The surface this binder covers belongs to a bacterial SWIM-type domain-containing protein. It spans several helices and a neighbouring strand with its loops, and it mixes hydrophobic patches with charged side chains.

Here is the target: MGPDLARIGREHLDQGRVFELGEDDGGVVATVLDSGRREYDVWVGVVNGQLTGECDCKQAEASLCGHAVAVTLAALEDGIPFTSVTEQDDDDEDRFAELAAGLTFDQLVDLVARQAVADPDFADELIALTEDDED

And here is our starting binder, three helices in 65 residues: RRRLSARERYALVRGNLERFRRWASVLEVLLEEAERRGNESAARQIRIILINMYYSFIKALKKQQ

Co-folded model of the target and the binder:
């Protein structure tokens, strides 16, 4: 699933379909021309520590589509930064990052989901952290 | 806004984690591509983004201790 979206996004970019790339509100905006018929206005940025895409296409499940990937790629290759995502120099953060690298993604998901079922306050924090529930 | 049931909390948390997984999976592919192409600026930015995304979940786990 990820490799397919990465391929699709790369194809959009290589075919010259990403236009008007620019910075907006700590993120990146562009217009993506898909299959020669429609233009999509795309924004990609970091919300609550999570990379998030906004696009009008019907394929944008979980705020991610080939158009958003194309814009992300374009920004990365042009050196346009996504908000103030800077390196952290906190020893506790480095230690926890090493622990995360020792877990597979599926192990992390299972651990977090089990804790969220057991603890409603933890679940509320996680929902707020991983999804923007404003408006 | 009403308090969510345990069942609703599980569904929302799982949905949020699936969104995270999709972006992380894509970014890992883009990182490998940037490294293969020698684009060190893009590779560094992707690593920072991934580290911060993973840290969000570790931060939530840390608060349970």
């Amino acid at each position: 699933m990820g490799p397919d979206l990465a391929r699709i996004g790369r194809e959009h970019l290589d075919q010259g379909r990403v236009f008007e790339l620019g910075e907006d509100d700590g993120g990146v905006v562009a217009t993506v021309l898909d299959s020669g018929r429609r233009e999509y206005d795309v924004w990609v940025g970091v919300v609550n520590g999570q990379l998030t895409g906004e696009c009008d296409c019907k394929q944008a499940e979980a705020s991610l589509c080939g158009h958003a990937v194309a814009v992300t790629l374009a920004a990365l290759e042009d050196g346009i930064p996504f908000t103030s995502v800077t390196e952290q120099d906190d020893d506790d953060e480095d230690r926890f990052a090493e622990l995360a690298a020792g877990l597979t993604f599926d192990q992390l998901v299972d651990l977090v989901a089990r804790q969220a079922v057991a603890d409603p306050d933890f679940a509320d924090e996680l929902i707020a952290l991983t999804e923007d529930d404003e408006d | 806004r009403r308090r969510l049931s345990a069942r609703e909390r599980y569904a929302l948390v799982r949905g949020n984690l699936e969104r995270f997984r999709r972006w992380a999976s894509v970014l890992e592919v883009l990182l490998e591509e940037a490294e293969r192409r020698g684009n060190e600026s893009a590779a560094r930015q992707i690593r920072i983004i991934l580290i911060n995304m993973y840290y969000s979940f570790i931060k939530a786990l840390k608060k349970q201790q």

Every structure and binding outcome you will hear about is a computational estimate, and none has been measured. Each variant carries substitutions in the binder and is compared with the reference, the best design up to that point.

We begin with R22M/I58M. R22, in helix 2, only grazes the target around M1 and L64, while I58, in helix 3, rests on the target's F96. The model suggests that the pair leaves affinity about where it was. M22 now packs against the target's M1, and M58 keeps F96, so the second change probably just trades one hydrophobic side chain for another. We keep the starting design.

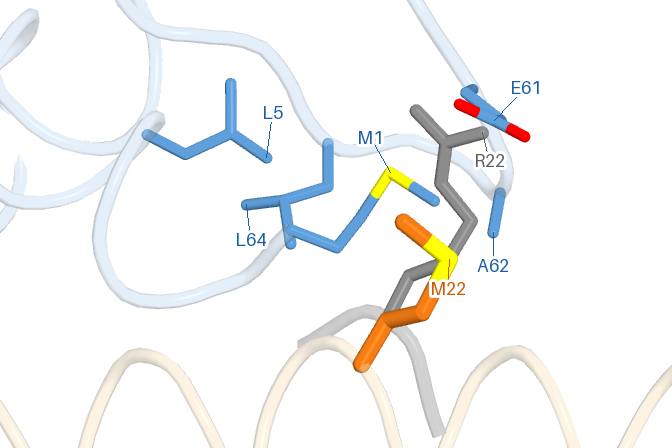
R22M beside the target's M1, L5, E61, A62 and L64, with the old side chain gray, the new one orange and target residues blue, as in all the close-ups. Throughout, dashed lines are the polar contacts of just the one model drawn; some don't hold up in repeat predictions, and the text doesn't count them.

Now take S25G/I49K. S25, in helix 2, brushes the target's G2 and P3, and I49, in helix 3, packs against its L51. Versus the reference, this variant is predicted to bind far worse. No reliable pose emerges. Lysine brings charge to a hydrophobic contact and glycine tends to weaken a helix, so either could be responsible.

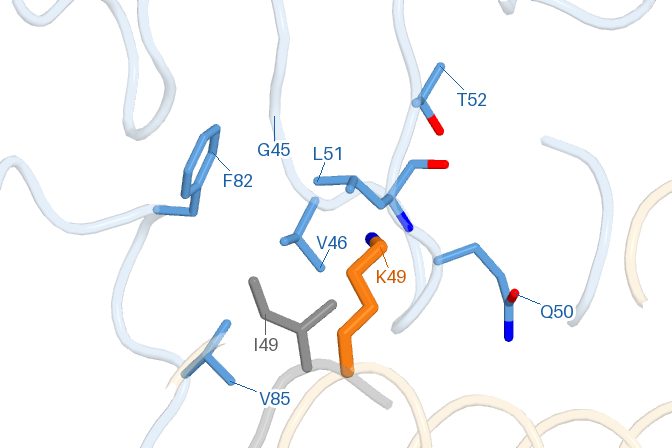
I49K, overlaid on the reference pose, near the target's L51, F82 and V85.

Next comes W23Q/M53Y. W23, in helix 2, lies against the target's L51, T52, L64 and A68 and hydrogen-bonds to the backbone of L51 and S63. M53, in helix 3, packs on the target's Q50 and makes a backbone hydrogen bond with it. In the prediction, this looks like a far worse binder than the reference. The model cannot place it confidently. Glutamine presumably cannot fill the space of a tryptophan, though the bulky tyrosine may contribute.

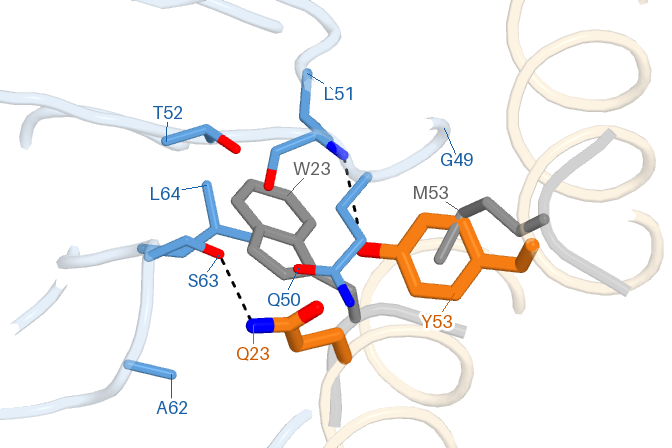
W23Q/M53Y with the target's Q50, L51, T52, S63 and L64.

In R37A/I49L, we replace a helix 2 arginine that sits close to the target's like-charged R10, along with the isoleucine on the target's L51. The model suggests that affinity stays roughly level. A37 makes no lasting contact, and L49 packs on the target's F82 instead. Leucine seems an acceptable hydrophobic stand-in, and removing the repulsion brings no visible benefit. The reference stands.

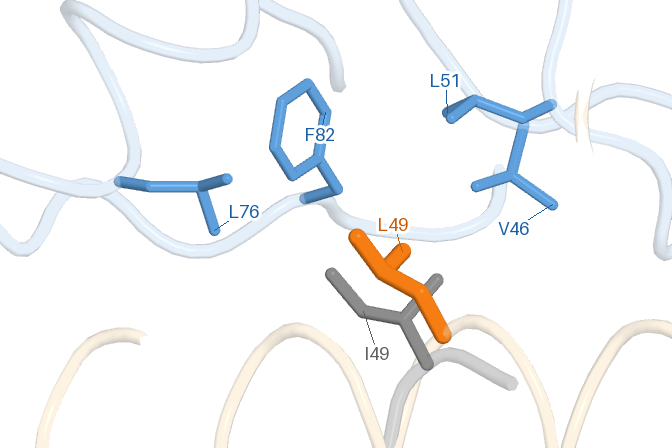
I49L in superposed designs, among the target's V46, L51, L76 and F82.

F20I/L30R changes two helix 2 residues. F20 packs against the target's Q50 and F105, and L30 against its A6 and L73. Compared with the reference, we expect much weaker binding. There is no trustworthy pose to inspect. A long, charged arginine is a plausible misfit on that nonpolar patch, but the lost aromatic ring could matter too.

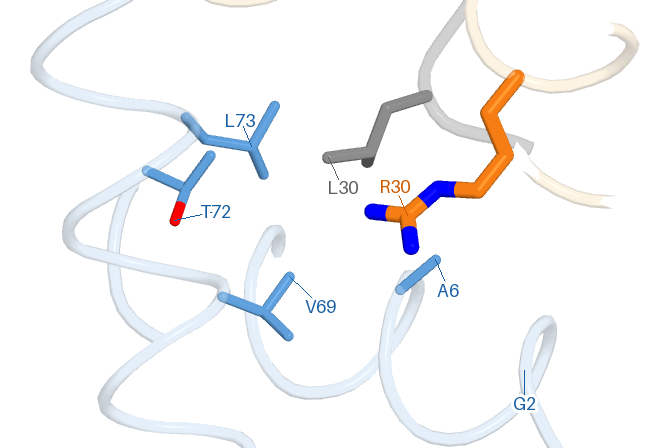
L30R, overlaid on the reference pose, near the target's A6, V69 and L73.

With L27R/I49V, both original residues touch the target's L51, one from helix 2 and one from helix 3. This looks like a far worse binder in the model. Again, no dependable pose appears. Adding charge on one side of that leucine while shortening its partner on the other probably spoils the hydrophobic packing.

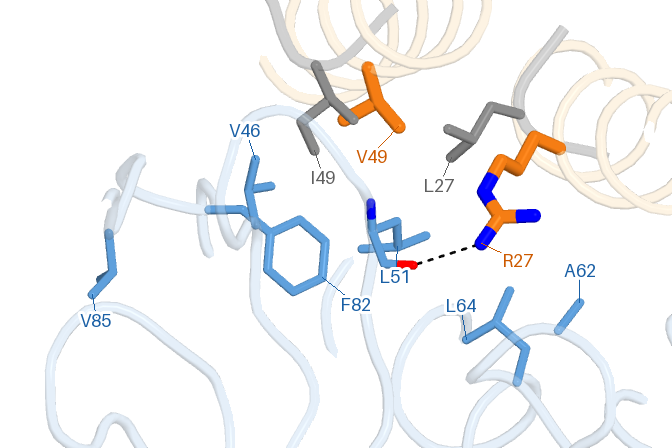
L27R/I49V around the target's V46, L51, L64 and F82.

R37M/K63E revisits the arginine near the target's R10 and changes a helix 3 lysine that skims the target's E125. The model suggests that affinity is essentially unchanged. M37 finds no steady partner, and E63 sits near the like-charged E125. One repulsion may have replaced another, or both positions may be too peripheral to matter. We carry neither forward.

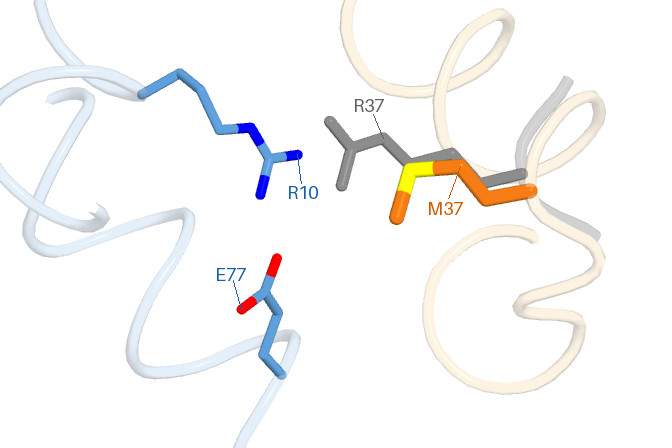
R37M beside the target's R10 and E77.

Consider W23F/K62M. W23 is the tryptophan lying between the target's L51 and L64, while K62, in helix 3, forms a salt bridge with the target's D92 and packs on its F96. Against the reference, the computed binding is far worse. The model finds no convincing pose. Phenylalanine is smaller than tryptophan and lacks its ring NH, so aromatic character alone may be insufficient, although the salt bridge is also removed.

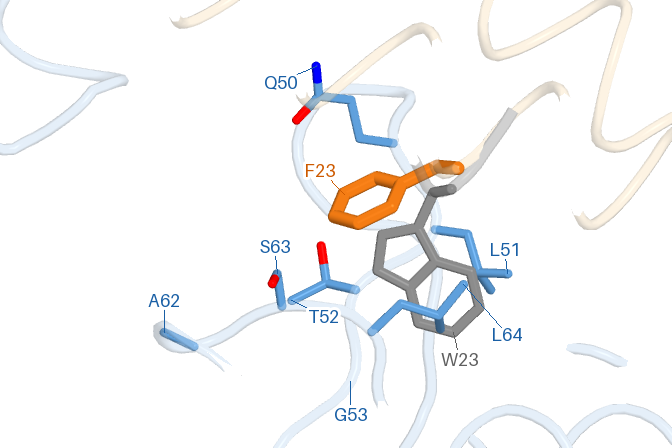
W23F among the target's L51, T52, G53, S63 and L64.

Now V29H/F57Y. V29, in helix 2, packs on the target's P3 and A6, and F57, in helix 3, on its L126. This variant looks like a far better binder in the prediction, and it becomes the reference. H29 keeps P3, Y57 only brushes the target's Q50, and the whole pose shifts. The binder gives up contacts with the target's V117, I127 and T130, while its L4 gains packing and a backbone hydrogen bond with the target's E54, and its R9 pairs with the target's D25. The gain probably comes from this new seating, which the two side chains' own contacts do not explain.

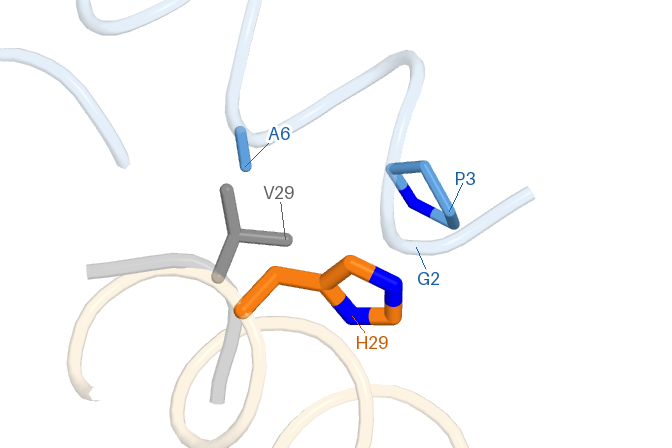
V29H in superposed designs, beside the target's G2, P3 and A6.

On that background we try L12W/V26A. L12, in helix 1, hardly reaches the target's S63, whereas V26, in helix 2, packs against its G2, L5 and V69. The model suggests that affinity falls a long way. W12 does pack on S63, but A26 merely grazes the target's G2 and L64. Alanine likely leaves a hydrophobic gap, though we cannot clear the tryptophan of blame.

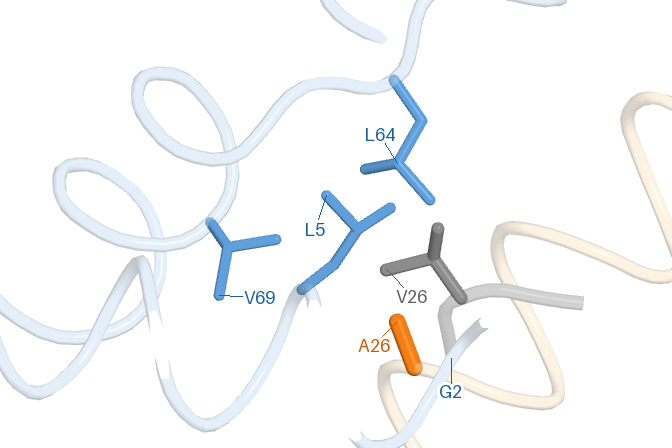
V26A with the target's G2, L5, L64 and V69.

Next is Y10I/R22M. In the current pose, Y10, in helix 1, rests on the target's N48, and R22 forms a salt bridge with its E61. Versus the reference, the pair is predicted to bind better, so we keep both. I10 packs on the target's E87 and M22 on its L64, while the binder's R19 trades hydrogen bonds with the target's T52 and A62 for one with Q50. Covering a leucine may be worth more than an exposed salt bridge. But R22M brought no gain earlier, with another partner and pose, so the credit stays shared.

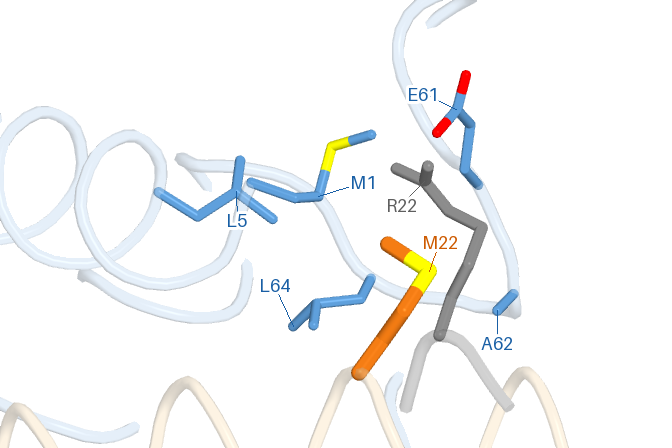
R22M beside the target's M1, L5, E61, A62 and L64.

Q45N/M53V alters helix 3, where Q45 packs on the target's L76 and M53 holds its Q50. By the model's estimate, this looks like a far worse binder. N45 scarcely reaches L76, V53 only skims the target's G49 and L51, and the binder's R19 also lets go of Q50. Both replacements are shorter, so lost reach is a likely cause.

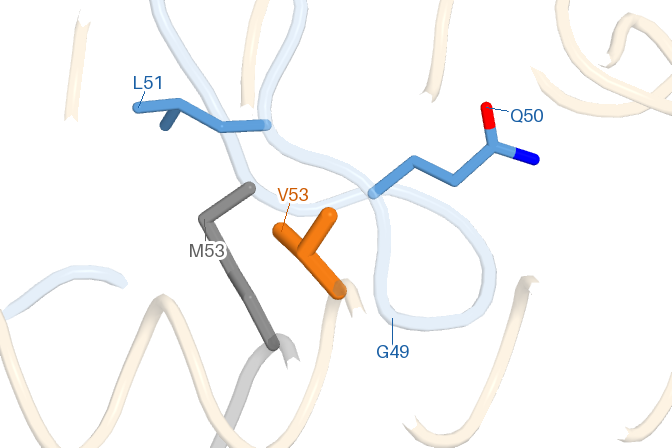
M53V near the target's G49, Q50 and L51.

Turn to L4F/R9E. L4, in the opening loop, holds the target's E54. R9, in helix 1, makes salt bridges with the target's D25 and E54 and packs on its W43 and V47. The model suggests that affinity drops sharply. The pose moves, F4 barely meets E54, and E9 has no stable contact. Reversing a charge beside acidic residues is the obvious suspect, though the larger ring may add to the loss.

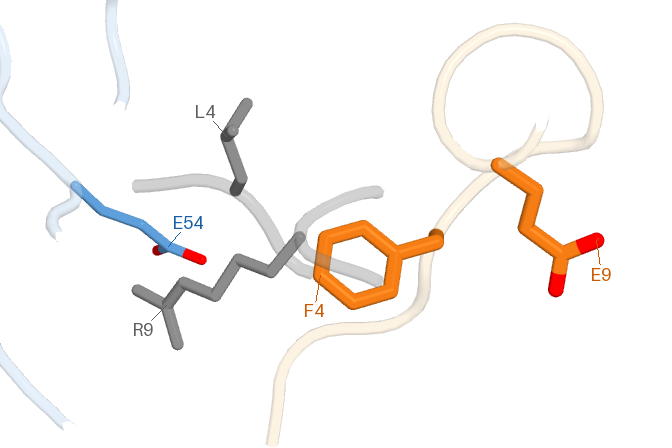
L4F/R9E in superposed designs, beside the target's E54.

K59R/K63R replaces two helix 3 lysines, neither of which now contacts the target steadily. Relative to the reference, it is expected to bind about equally well. R59 remains free, and R63 forms a salt bridge with the target's E87. Such a pair at the rim, probably exposed to water, seems to add little, and we leave the reference as it is.

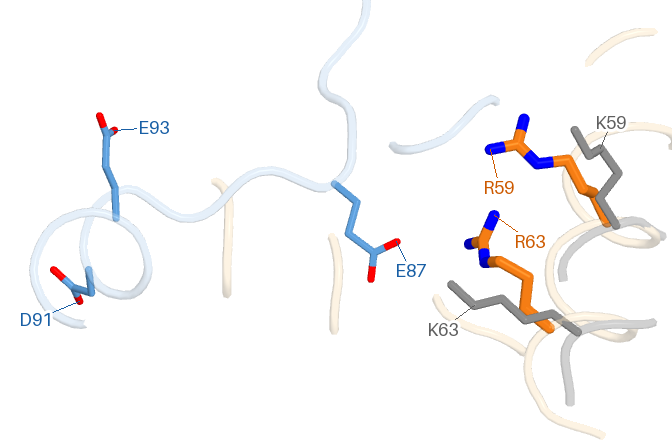
K59R/K63R near the target's E87, D91 and E93.

In L4A/I10L, the original leucine sits on the target's E54 and the isoleucine on its E87. This looks like a far worse binder in the calculation. A4 keeps the backbone hydrogen bond but loses the packing, L10 moves to the target's V47, and the binder's R19 leaves the target's Q50 for T52. Side-chain shape appears to matter at one or both positions.

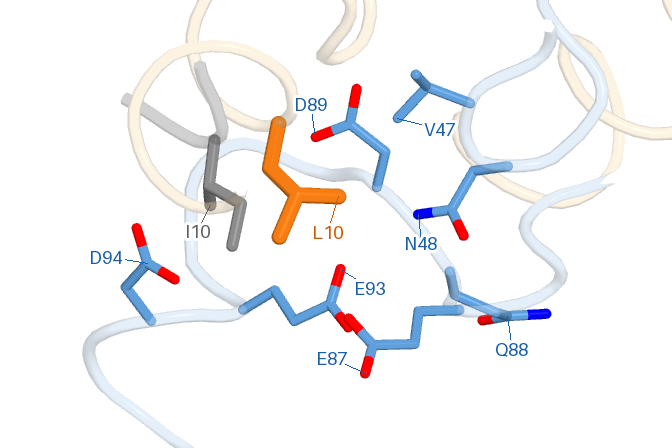
I10L near the target's V47, N48 and E87.

L30H/E33L takes us back to helix 2, where L30 packs on the target's A6, V69 and L73, and E33 forms a salt bridge with its R10. The model suggests that affinity ends up much lower. H30 hydrogen-bonds to the backbone of A6 and still touches A6 and L73, but it loses V69, and L33 has no steady partner. The new bond apparently cannot repay the lost packing and charge pairing.

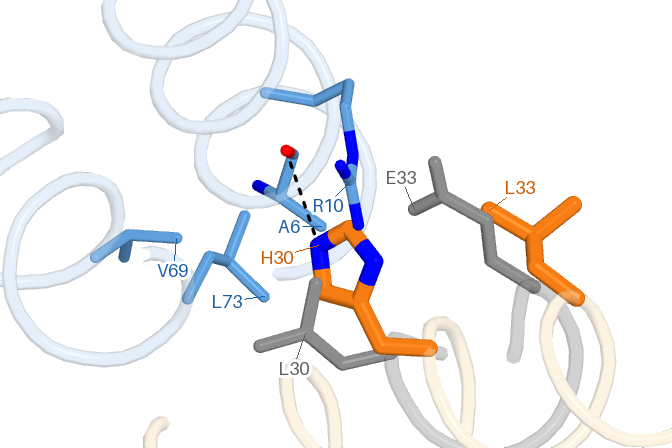
L30H/E33L with the target's A6, R10, V69 and L73.

R3K/L4K changes the opening loop, where R3 pairs with the target's D24 and L4 holds its E54. Versus the reference, it is predicted to bind worse. K3 makes salt bridges with both D24 and D25, but K4 packs on E54 without the backbone hydrogen bond, and the binder's R19 again loses the target's Q50. Extra positive charge seems a poor exchange for the way leucine seats this loop.

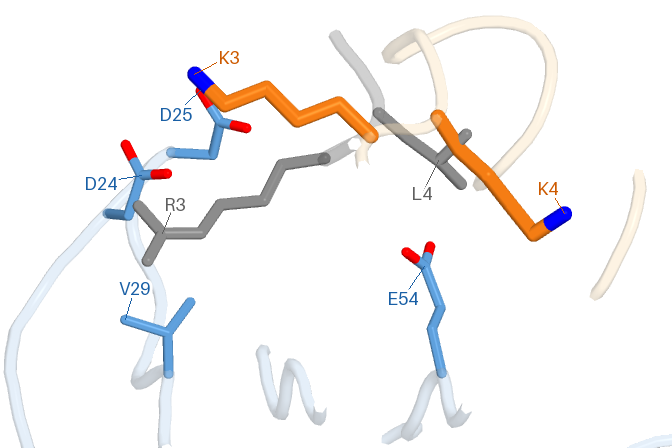
R3K/L4K beside the target's D24, D25, V29 and E54.

The best design overall carries Y10I/R22M/V29H/F57Y. It has a confidently modelled interface and is predicted to bind far better than the start.

Here is its sequence: RRRLSARERIALVRGNLERFRMWASVLEHLLEEAERRGNESAARQIRIILINMYYSYIKALKKQQ

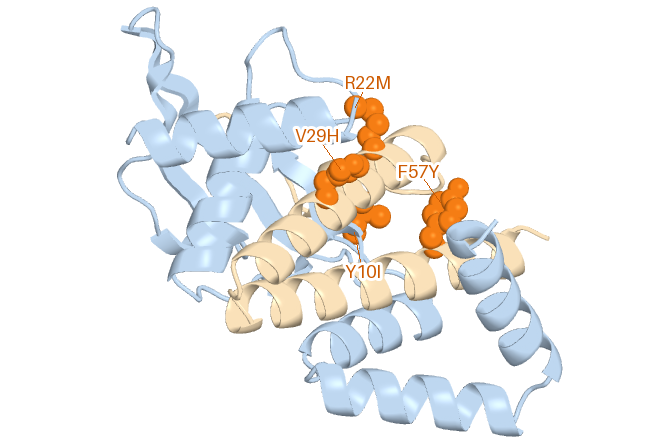
The whole final complex, with the target pale blue, the binder pale orange and side chains that differ from the start as orange spheres.

So what does this target want? Our substitutions come in pairs, so any lesson about one position is an inference. The predictions favor a hydrophobic centre: binder W23 between the target's L51 and L64, L27 and isoleucine or leucine at 49 beside L51, and V26 and L30 on the patch formed by the target's L5, A6, V69 and L73. They also favor enough reach at binder Q45 and M53 to meet the target's L76 and Q50.

Around that centre, they favor complementary charges, with binder R3 and R9 facing the target's D24, D25 and E54, and binder E33 facing its R10. Leucine at binder position 4 fares better than phenylalanine, alanine or lysine. H29 with Y57, and I10 with M22, are favored as pairs, while binder positions 37, 59 and 63 seem tolerant. The predictions argue against putting charge into the hydrophobic centre, shrinking the side chains that fill it, reversing the charge at binder position 9, or counting on an extra salt bridge at the rim to improve binding.